A protein surface that mixes small, aromatic and charged side chains poses an awkward chemical problem: a binder has to cover the nonpolar parts without stripping water from charges for which it offers no partner. The site considered here, on a plasmid stabilization system protein from Lentilactobacillus, was of this kind. It comprised a helix bearing small and polar residues, a loop with phenylalanines on either side of an arginine, and a strand rich in isoleucine.

The target had the sequence: MDPYELSFSNDFQISLKQTIAIWESIGIDAGKIQTFVSDINTAVASLKIFPNRFANVDEKYRIPVPTKQIIIGDHYAILYRVKEATHTVEIGPTYNLKQMGITF

The binder was a nanobody (VHH) with the starting sequence: ELQLVESGGGLVQAGGSLTVSCAASGDISSLPFLGWSRQAPGKERELVAEIYRSGGPRYADTVKGRFTISRDNAKNTLYLQMNSLKPEDTAMYYCAALLIYGTDHNFHWGQGTQVTVSG

Modelled complex:
């Protein structure tokens, strides 16, 4: 079993910065923010093995490319794509599950 | 370096139960990912059960309701309790762990333990 390589998209960087900025603006404790970042890092690292284990969500979100999600805690998810030709998992945006729509 | 050793495999009749174990050479209480995979002859390896630090257990649909993953942090041991075994559960069972050292993501696998379900 060869682990996949991870590729972090611009959408990932933007969404993470935006989430952190919002949490800081409403006074969320720095320790809680670090725990959230750690949970993201763990979830993303786990996708290096068996990345196809989660269901596709591209039809749900009207995304034109096969796209999957991994849930973070109760309220967030990360979109990602498995690129078999390059043995790569492309990591997309983090989003709140209550969101009405998402682009990736 | 973390080492993982599986044990407890064997021959079991269909409908029976078996627990396989994975002994770790170090502390598993803080590891972000622990899991069990299996590989039958001529088939791809599949993840059948997993534990995340921040979440509860997850199971493949083919084993949901029949298999239970658990861990004993005091003994540094991961378990897979397998009930209602079927011939299609026949496989080599491997435990896996994710270790994170700074920016390095290292997956460790054991050598496996054979489970054979007859009848």
């Amino acid at each position: 079993m060869d682990p996949y390589e991870l590729s972090f998209s611009n959408d990932f960087q933007i969404s993470l910065k935006q989430t952190i900025a919002i949490w800081e603006s409403i006074g969320i404790d720095a320790g809680k923010i670090q725990t959230f970042v750690s949970d993201i890092n763990t979830a993303v690292a786990s996708l290096k093995i068996f990345p196809n284990r989660f269901a596709n969500v591209d039809e749900k979100y009207r995304i034109p490319v096969p796209t999957k999600q991994i849930i973070i805690g109760d309220h967030y998810a990360i979109l990602y794509r498995v690129k078999e030709a390059t043995h790569t998992v492309e990591i997309g945006p983090t989003y709140n599950l209550k969101q009405m729509g998402i682009t990736f | 370096e973390l080492q993982l050793v599986e044990s407890g495999g064997g021959l079991v009749q269909a409908g029976g139960s078996l627990t396989v174990s994975c002994a770790a050479s170090g502390d598993i209480s803080s590891l972000p990912f622990l899991g069990w995979s299996r590989q039958a002859p001529g088939k791809e390896r599949e993840l059948v059960a997993e534990i995340y630090r921040s979440g509860g257990p997850r199971y493949a649909d083919t084993v949901k309701g029949r298999f239970t993953i658990s861990r004993d942090n005091a003994k540094n041991t991961l378990y897979l309790q397998m009930n209602s075994l079927k011939p299609e559960d026949t496989a080599m069972y491997y435990c896996a762990a994710l270790l994170i050292y700074g920016t390095d993501h290292n997956f460790h696998w054991g050598q496996g333990t054979q489970v054979t379900v007859s009848g």

Residues were numbered sequentially along each chain, without an antibody numbering scheme. All structures and outcomes were computational predictions, and none was tested experimentally. Each candidate was made from, and compared with, the best design so far, termed the template. The first template was the starting design, which could not be placed reliably on the target, so its contacts were unknown.

The first candidate combined Leu98 to Thr with Phe107 to Met in the binder's CDR3, and was predicted to weaken binding. Its placement was also uncertain. Both mutations reduced nonpolar bulk, but their effects could not be separated.

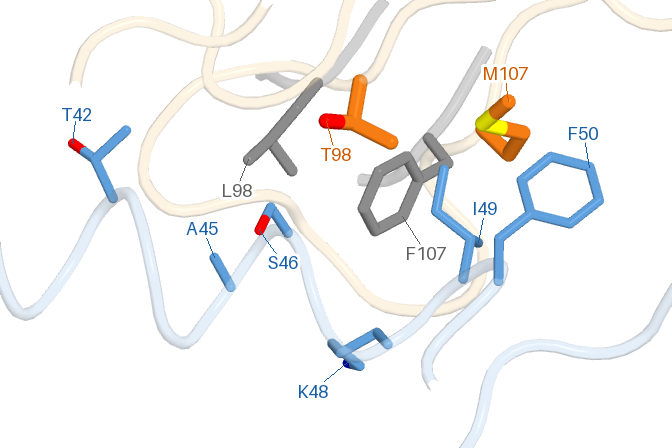
Leu98 to Thr and Phe107 to Met, with old side chains in gray, new ones in orange and target residues, including Ala45, Lys48 and Ile49, in blue. Throughout, dashed lines are the polar contacts of just the one model drawn; the text goes by what most predictions agree on, which may be fewer bonds.

With Phe107 to Leu alone, predicted affinity decreased. No dependable binding mode emerged to explain this, although the result suggested that an aliphatic side chain could not stand in for the ring.

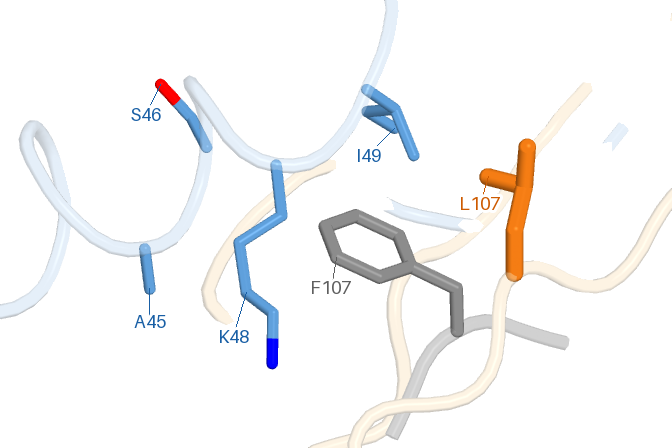
Phe107 to Leu, with target residues Ala45, Ser46, Lys48 and Ile49.

Glu50 to Trp, in CDR2, was predicted to be harmful. The complex remained ill defined, leaving it open whether the lost charge or the added bulk mattered more.

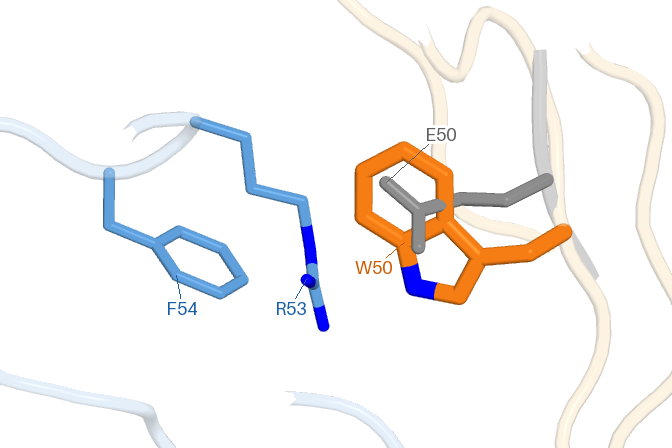
Glu50 to Trp, beside Arg53 and Phe54 of the target.

Glu50 to Asp was predicted to diminish binding as well, again without interpretable contacts. Because aspartate kept the charge on a shorter side chain, the reach of the carboxylate may have mattered.

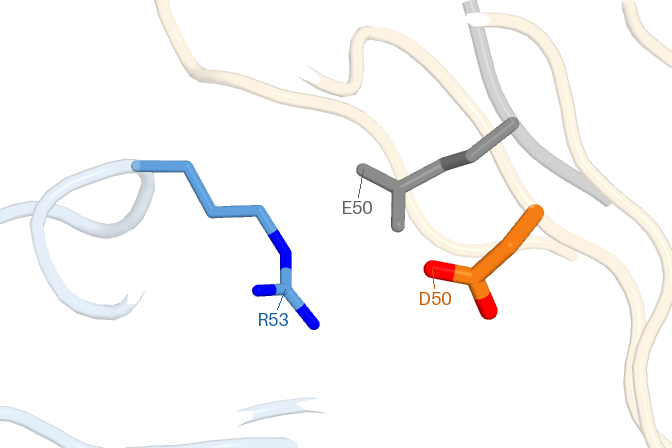
Glu50 to Asp, with the target's Arg53.

When Tyr52 to Asp was introduced in CDR2, predicted affinity fell. The mutation exchanged a broad aromatic surface for a small acid, but the binder's position was too uncertain to establish a cause.

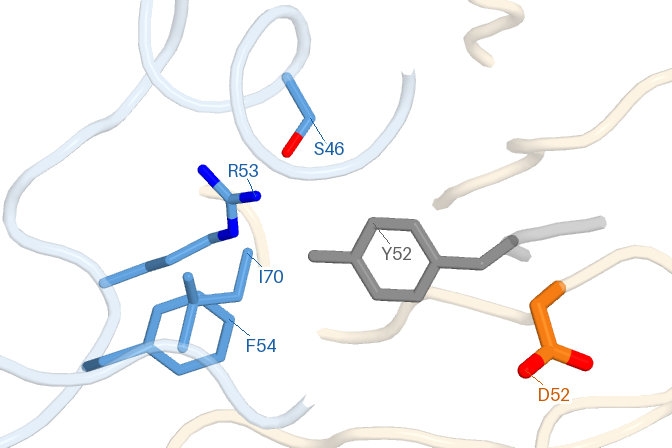
Tyr52 to Asp, with target residues Ser46, Arg53, Phe54 and Ile70.

His105 to Gln, in CDR3, was predicted to be harmless, ranking about level with the template. This candidate did adopt a defined position, in which Gln105 lay against the target's Ala45 and hydrogen bonded to its Lys48. An amide oxygen suits a lysine partner, but no clear advantage followed, and the mutation was not kept.

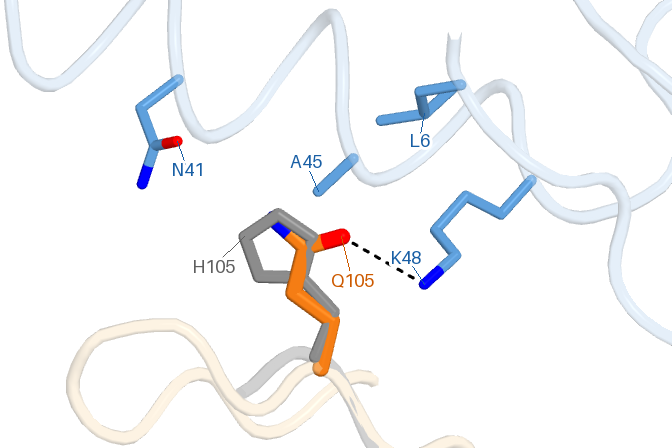
His105 to Gln, with target residues Leu6, Asn41, Ala45 and Lys48.

Glu50 to Leu was predicted to weaken binding. Although no contacts could be assigned, leucine is close to glutamate in size, which argued that filling the space was not sufficient at this position.

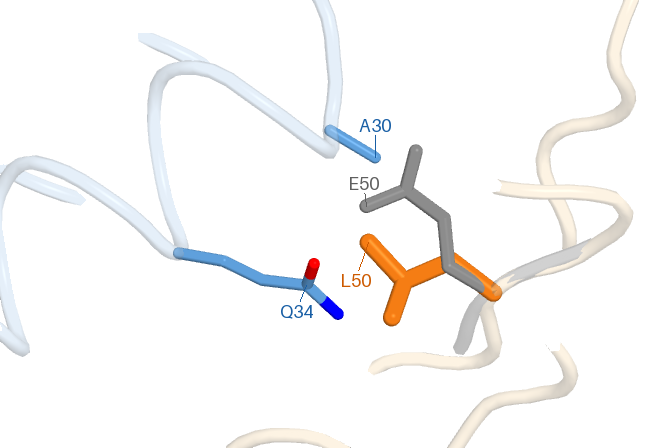
Glu50 to Leu, with the old binder overlaid on the new pose near target residues Ala30 and Gln34.

Gly56 to Ile, in CDR2, left predicted affinity essentially unchanged. The branched side chain was tolerated but did not settle the binder on the target, and the template kept its glycine.

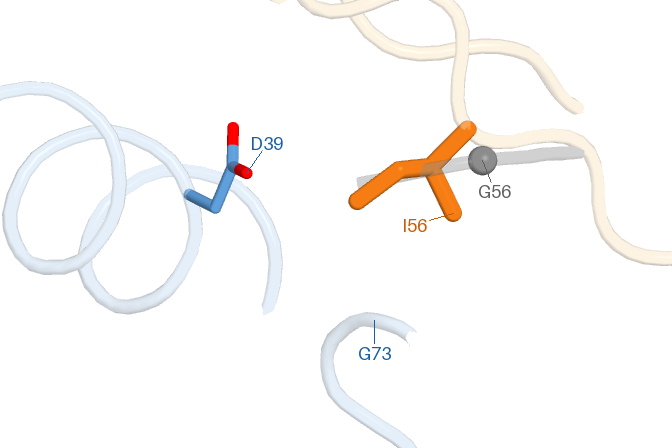
Gly56 to Ile, with the old binder overlaid on the new pose near target residues Asp39 and Gly73.

Phe107 to Asn was predicted to be harmful, and the binding geometry stayed unresolved. A small polar residue had now fallen short, as leucine had, consistent with a preference for a large or aromatic side chain.

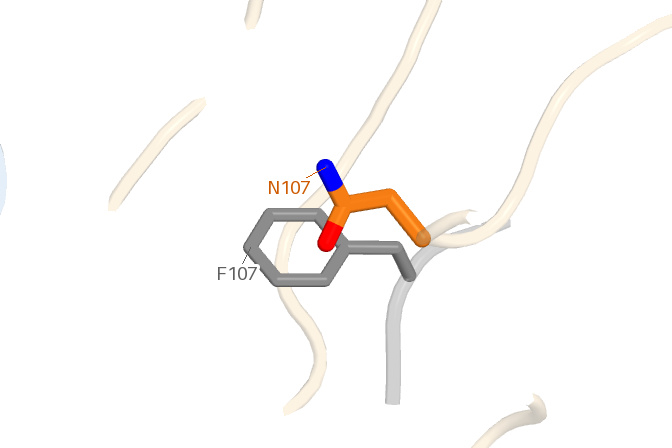
Phe107 to Asn, with the old binder overlaid on the new pose and no target residue close enough to draw.

For Arg58 to Met, in CDR2, predicted affinity decreased. Methionine preserved a long, flexible chain but lacked the guanidinium group, so charge or hydrogen bonding may have been missed; there were no trustworthy contacts to confirm it.

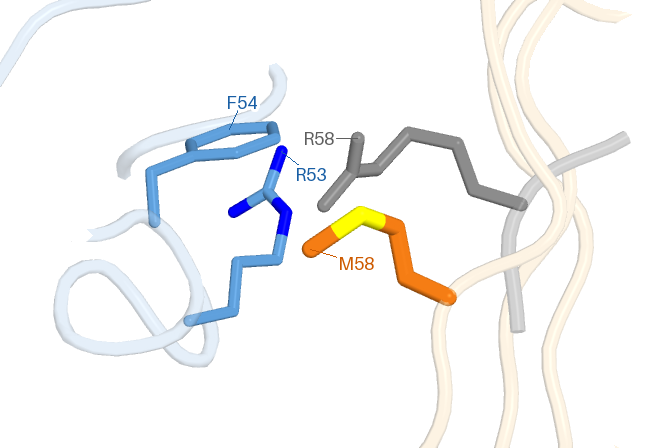
Arg58 to Met, with Arg53 and Phe54 of the target.

Leu98 to Phe was predicted to diminish binding. A larger hydrophobic residue was thus no improvement here, for reasons the uncertain complex did not reveal. The starting design remained the template.

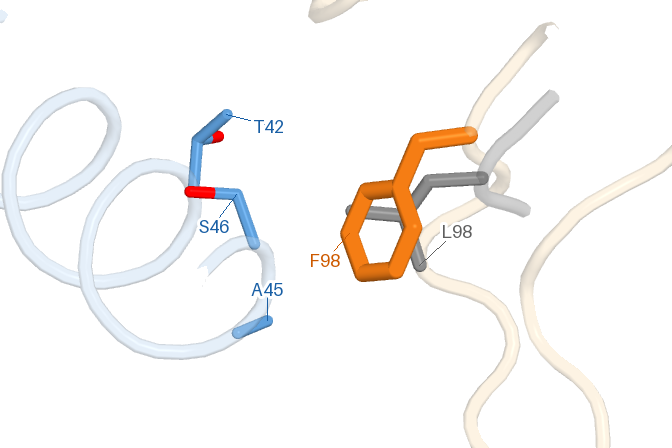
Leu98 to Phe, with target residues Thr42, Ala45 and Ser46.

Gly56 to Leu was predicted to boost binding greatly, and this candidate became the template. The binder now took up a defined position, with Leu56 resting against the target's Asp39. Added nonpolar surface could not be the whole explanation, since isoleucine, of the same size, had made no clear difference. Shape probably contributed: leucine branches farther from the backbone, and may have reached the target while restricting the loop less.

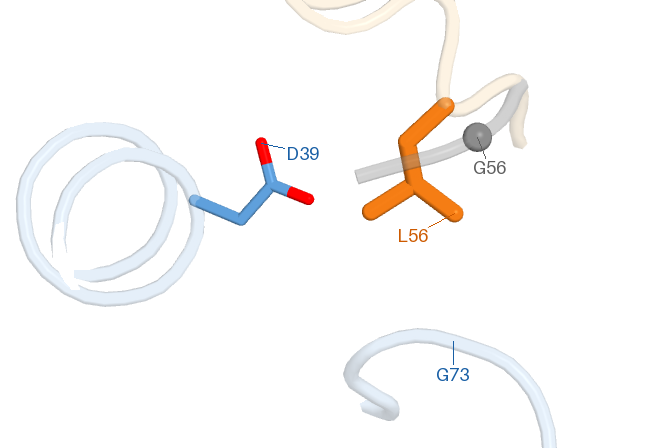
Gly56 to Leu, with the old binder overlaid on the new pose near target residues Asp39 and Gly73.

The next candidate paired Glu50 to Trp with His105 to Glu, and predicted affinity decreased sharply. In the template, Glu50 formed a salt bridge with the target's Arg53, while His105 lay against its Ala45 and Lys48. After the mutations, the binder could no longer be placed with confidence. Loss of the salt bridge was a plausible cause, in keeping with the earlier result for Trp50 alone, but a contribution from Glu105 could not be excluded.

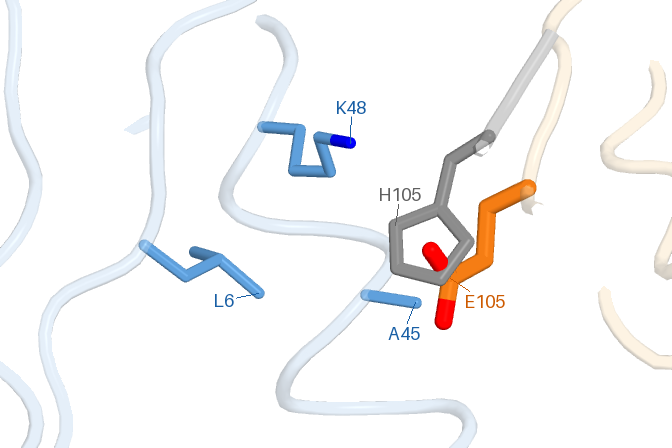
His105 to Glu, with target residues Leu6, Ala45 and Lys48.

Pro32 to Asn in CDR1, together with His105 to Leu, was predicted to weaken binding. Asn32 touched the target's Thr42 as proline had, whereas Leu105 kept the contact with the target's Lys48 but lost that with Ala45. Either a poorer fit at position 105 or the loss of proline's rigidity could have been responsible, and neither mutation was retained.

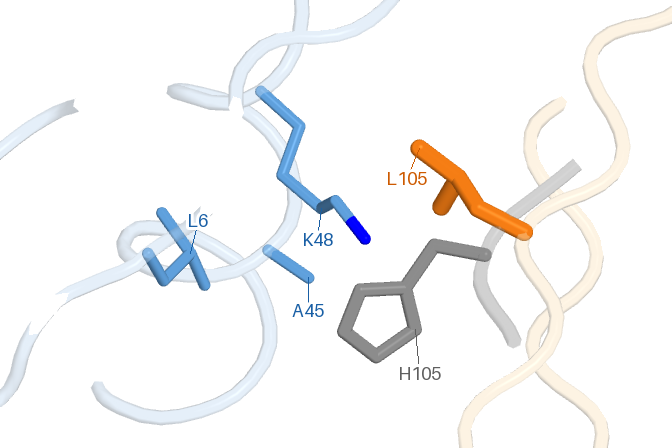
His105 to Leu, beside Leu6, Ala45 and Lys48 of the target.

Phe33 to Trp, in CDR1, was predicted to strengthen binding substantially and joined Leu56 in the template. Phenylalanine had contacted the target's Ser46; the larger indole kept this contact and extended to Ile49. Elsewhere, the binder's Ser37 met the target's Phe50, and its Phe107 met Lys48. In exchange, the binder's Tyr52 withdrew from the target's Asp39 and Ala43, and Ser54 lost its hydrogen bond to Asp39. Fuller coverage of the hydrophobic patch around Ile49 and Phe50 apparently outweighed these losses.

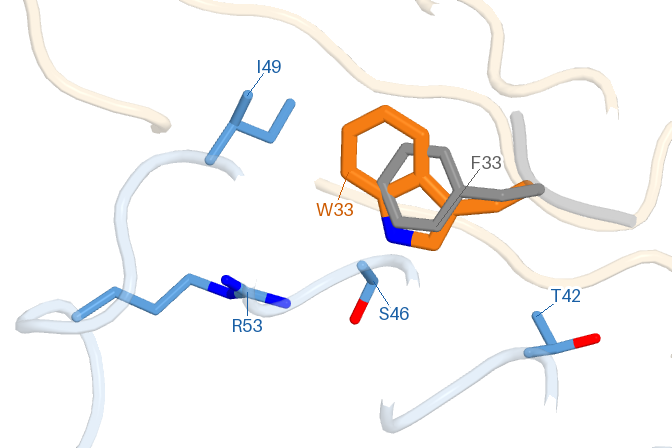
Phe33 to Trp, with target residues Thr42, Ser46, Ile49 and Arg53.

Combining Glu50 to Trp with Arg58 to Trp was predicted to be very harmful. In the template, Glu50 lay against the target's Arg53 and paired with its charge, while Arg58 touched the target's Phe54 and Ile71 and hydrogen bonded to the backbone of the latter. With both tryptophans present, no reliable binding mode remained. The rings presumably could not replace these polar interactions and may have crowded the interface, though the share of each was unknown.

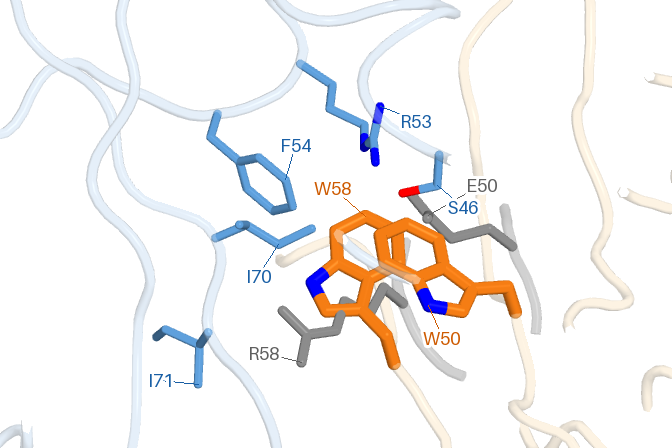
Glu50 to Trp and Arg58 to Trp, with target residues including Arg53, Phe54 and Ile71.

With Leu34 to Met in CDR1 and Pro57 to Ile in CDR2, predicted affinity increased greatly, and both mutations passed into the template. Neither position made a persistent contact with the target before or after, so direct contacts did not explain the result. Nearby, however, the binder's Trp33 gained a contact with the target's Thr42, and Tyr52 returned to Asp39 and Ala43. The pair may have changed how the loops presented these aromatic residues, but neither mutation could be credited individually.

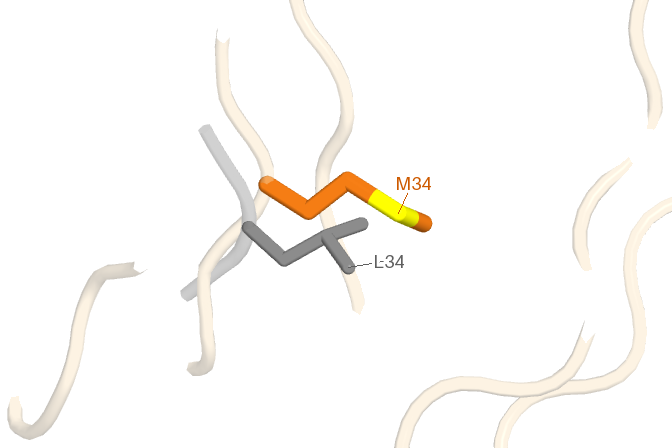
Leu34 to Met, with no target residue close enough to draw.

Arg58 to Gln was predicted to diminish binding and was not adopted. Arginine had lain against the target's Phe54 and Ile70 and hydrogen bonded to the backbone of Ile71; glutamine retained only the contact with Phe54. The binder's Trp33 also lost the target's Thr42, and Tyr52 lost Asp39 and Ala43. New contacts from the binder's Glu50 to Arg53 and Ile100 to Thr42, and a hydrogen bond from Tyr52 to Ser46, apparently did not compensate. Taken with the methionine result, this suggested that position 58 benefited from both length and a hydrogen bond donor at the tip.

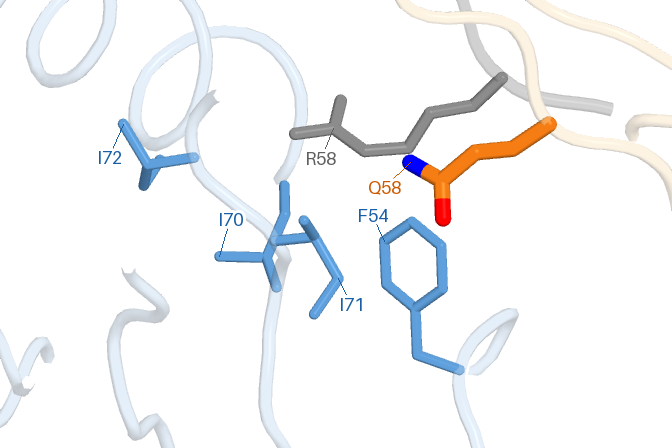
Arg58 to Gln, with target residues Phe54, Ile70, Ile71 and Ile72.

The best design overall therefore carried Phe33 to Trp, Leu34 to Met, Gly56 to Leu and Pro57 to Ile. It was predicted to bind far better than the starting design, through a confidently modelled interface.

Its sequence was: ELQLVESGGGLVQAGGSLTVSCAASGDISSLPWMGWSRQAPGKERELVAEIYRSGLIRYADTVKGRFTISRDNAKNTLYLQMNSLKPEDTAMYYCAALLIYGTDHNFHWGQGTQVTVSG

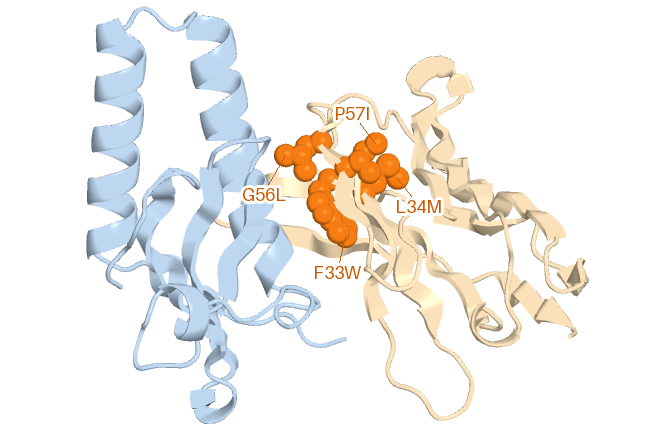
The final complex, with the target in pale blue, the binder in pale orange and the side chains that differ from the start as orange spheres.

Taken together, the predictions favored broad, largely nonpolar side chains over the target's helix and adjoining loop. Tryptophan at binder position 33 spanned the target's Thr42, Ser46 and Ile49, and Tyr52 covered its Asp39, Thr42 and Ala43. From CDR3, Leu98 met the target's Ala45, Phe107 lay against Lys48 and Ile49, and His105 hydrogen bonded to Lys48, a role that glutamine could also fill. The binder's framework residues Ser37, Arg45, Leu47 and Trp109 gathered around the target's Phe50, although they were never varied. At position 56, which finally rested on the target's Ile72, leucine was preferred to glycine or isoleucine, and Met34 and Ile57 were favored as a pair, probably as indirect support.

The predictions also favored keeping two charged binder residues: a glutamate at position 50 to reach the target's Arg53, and an arginine at position 58 to lie along its Phe54 and Ile70 and bond to the backbone of Ile71. They argued against shortening or neutralizing either residue, removing the aromatic rings at positions 52 and 107, or enlarging Leu98 to phenylalanine. Added bulk was predicted to be helpful only at particular positions, and not where it displaced one of these charged partners.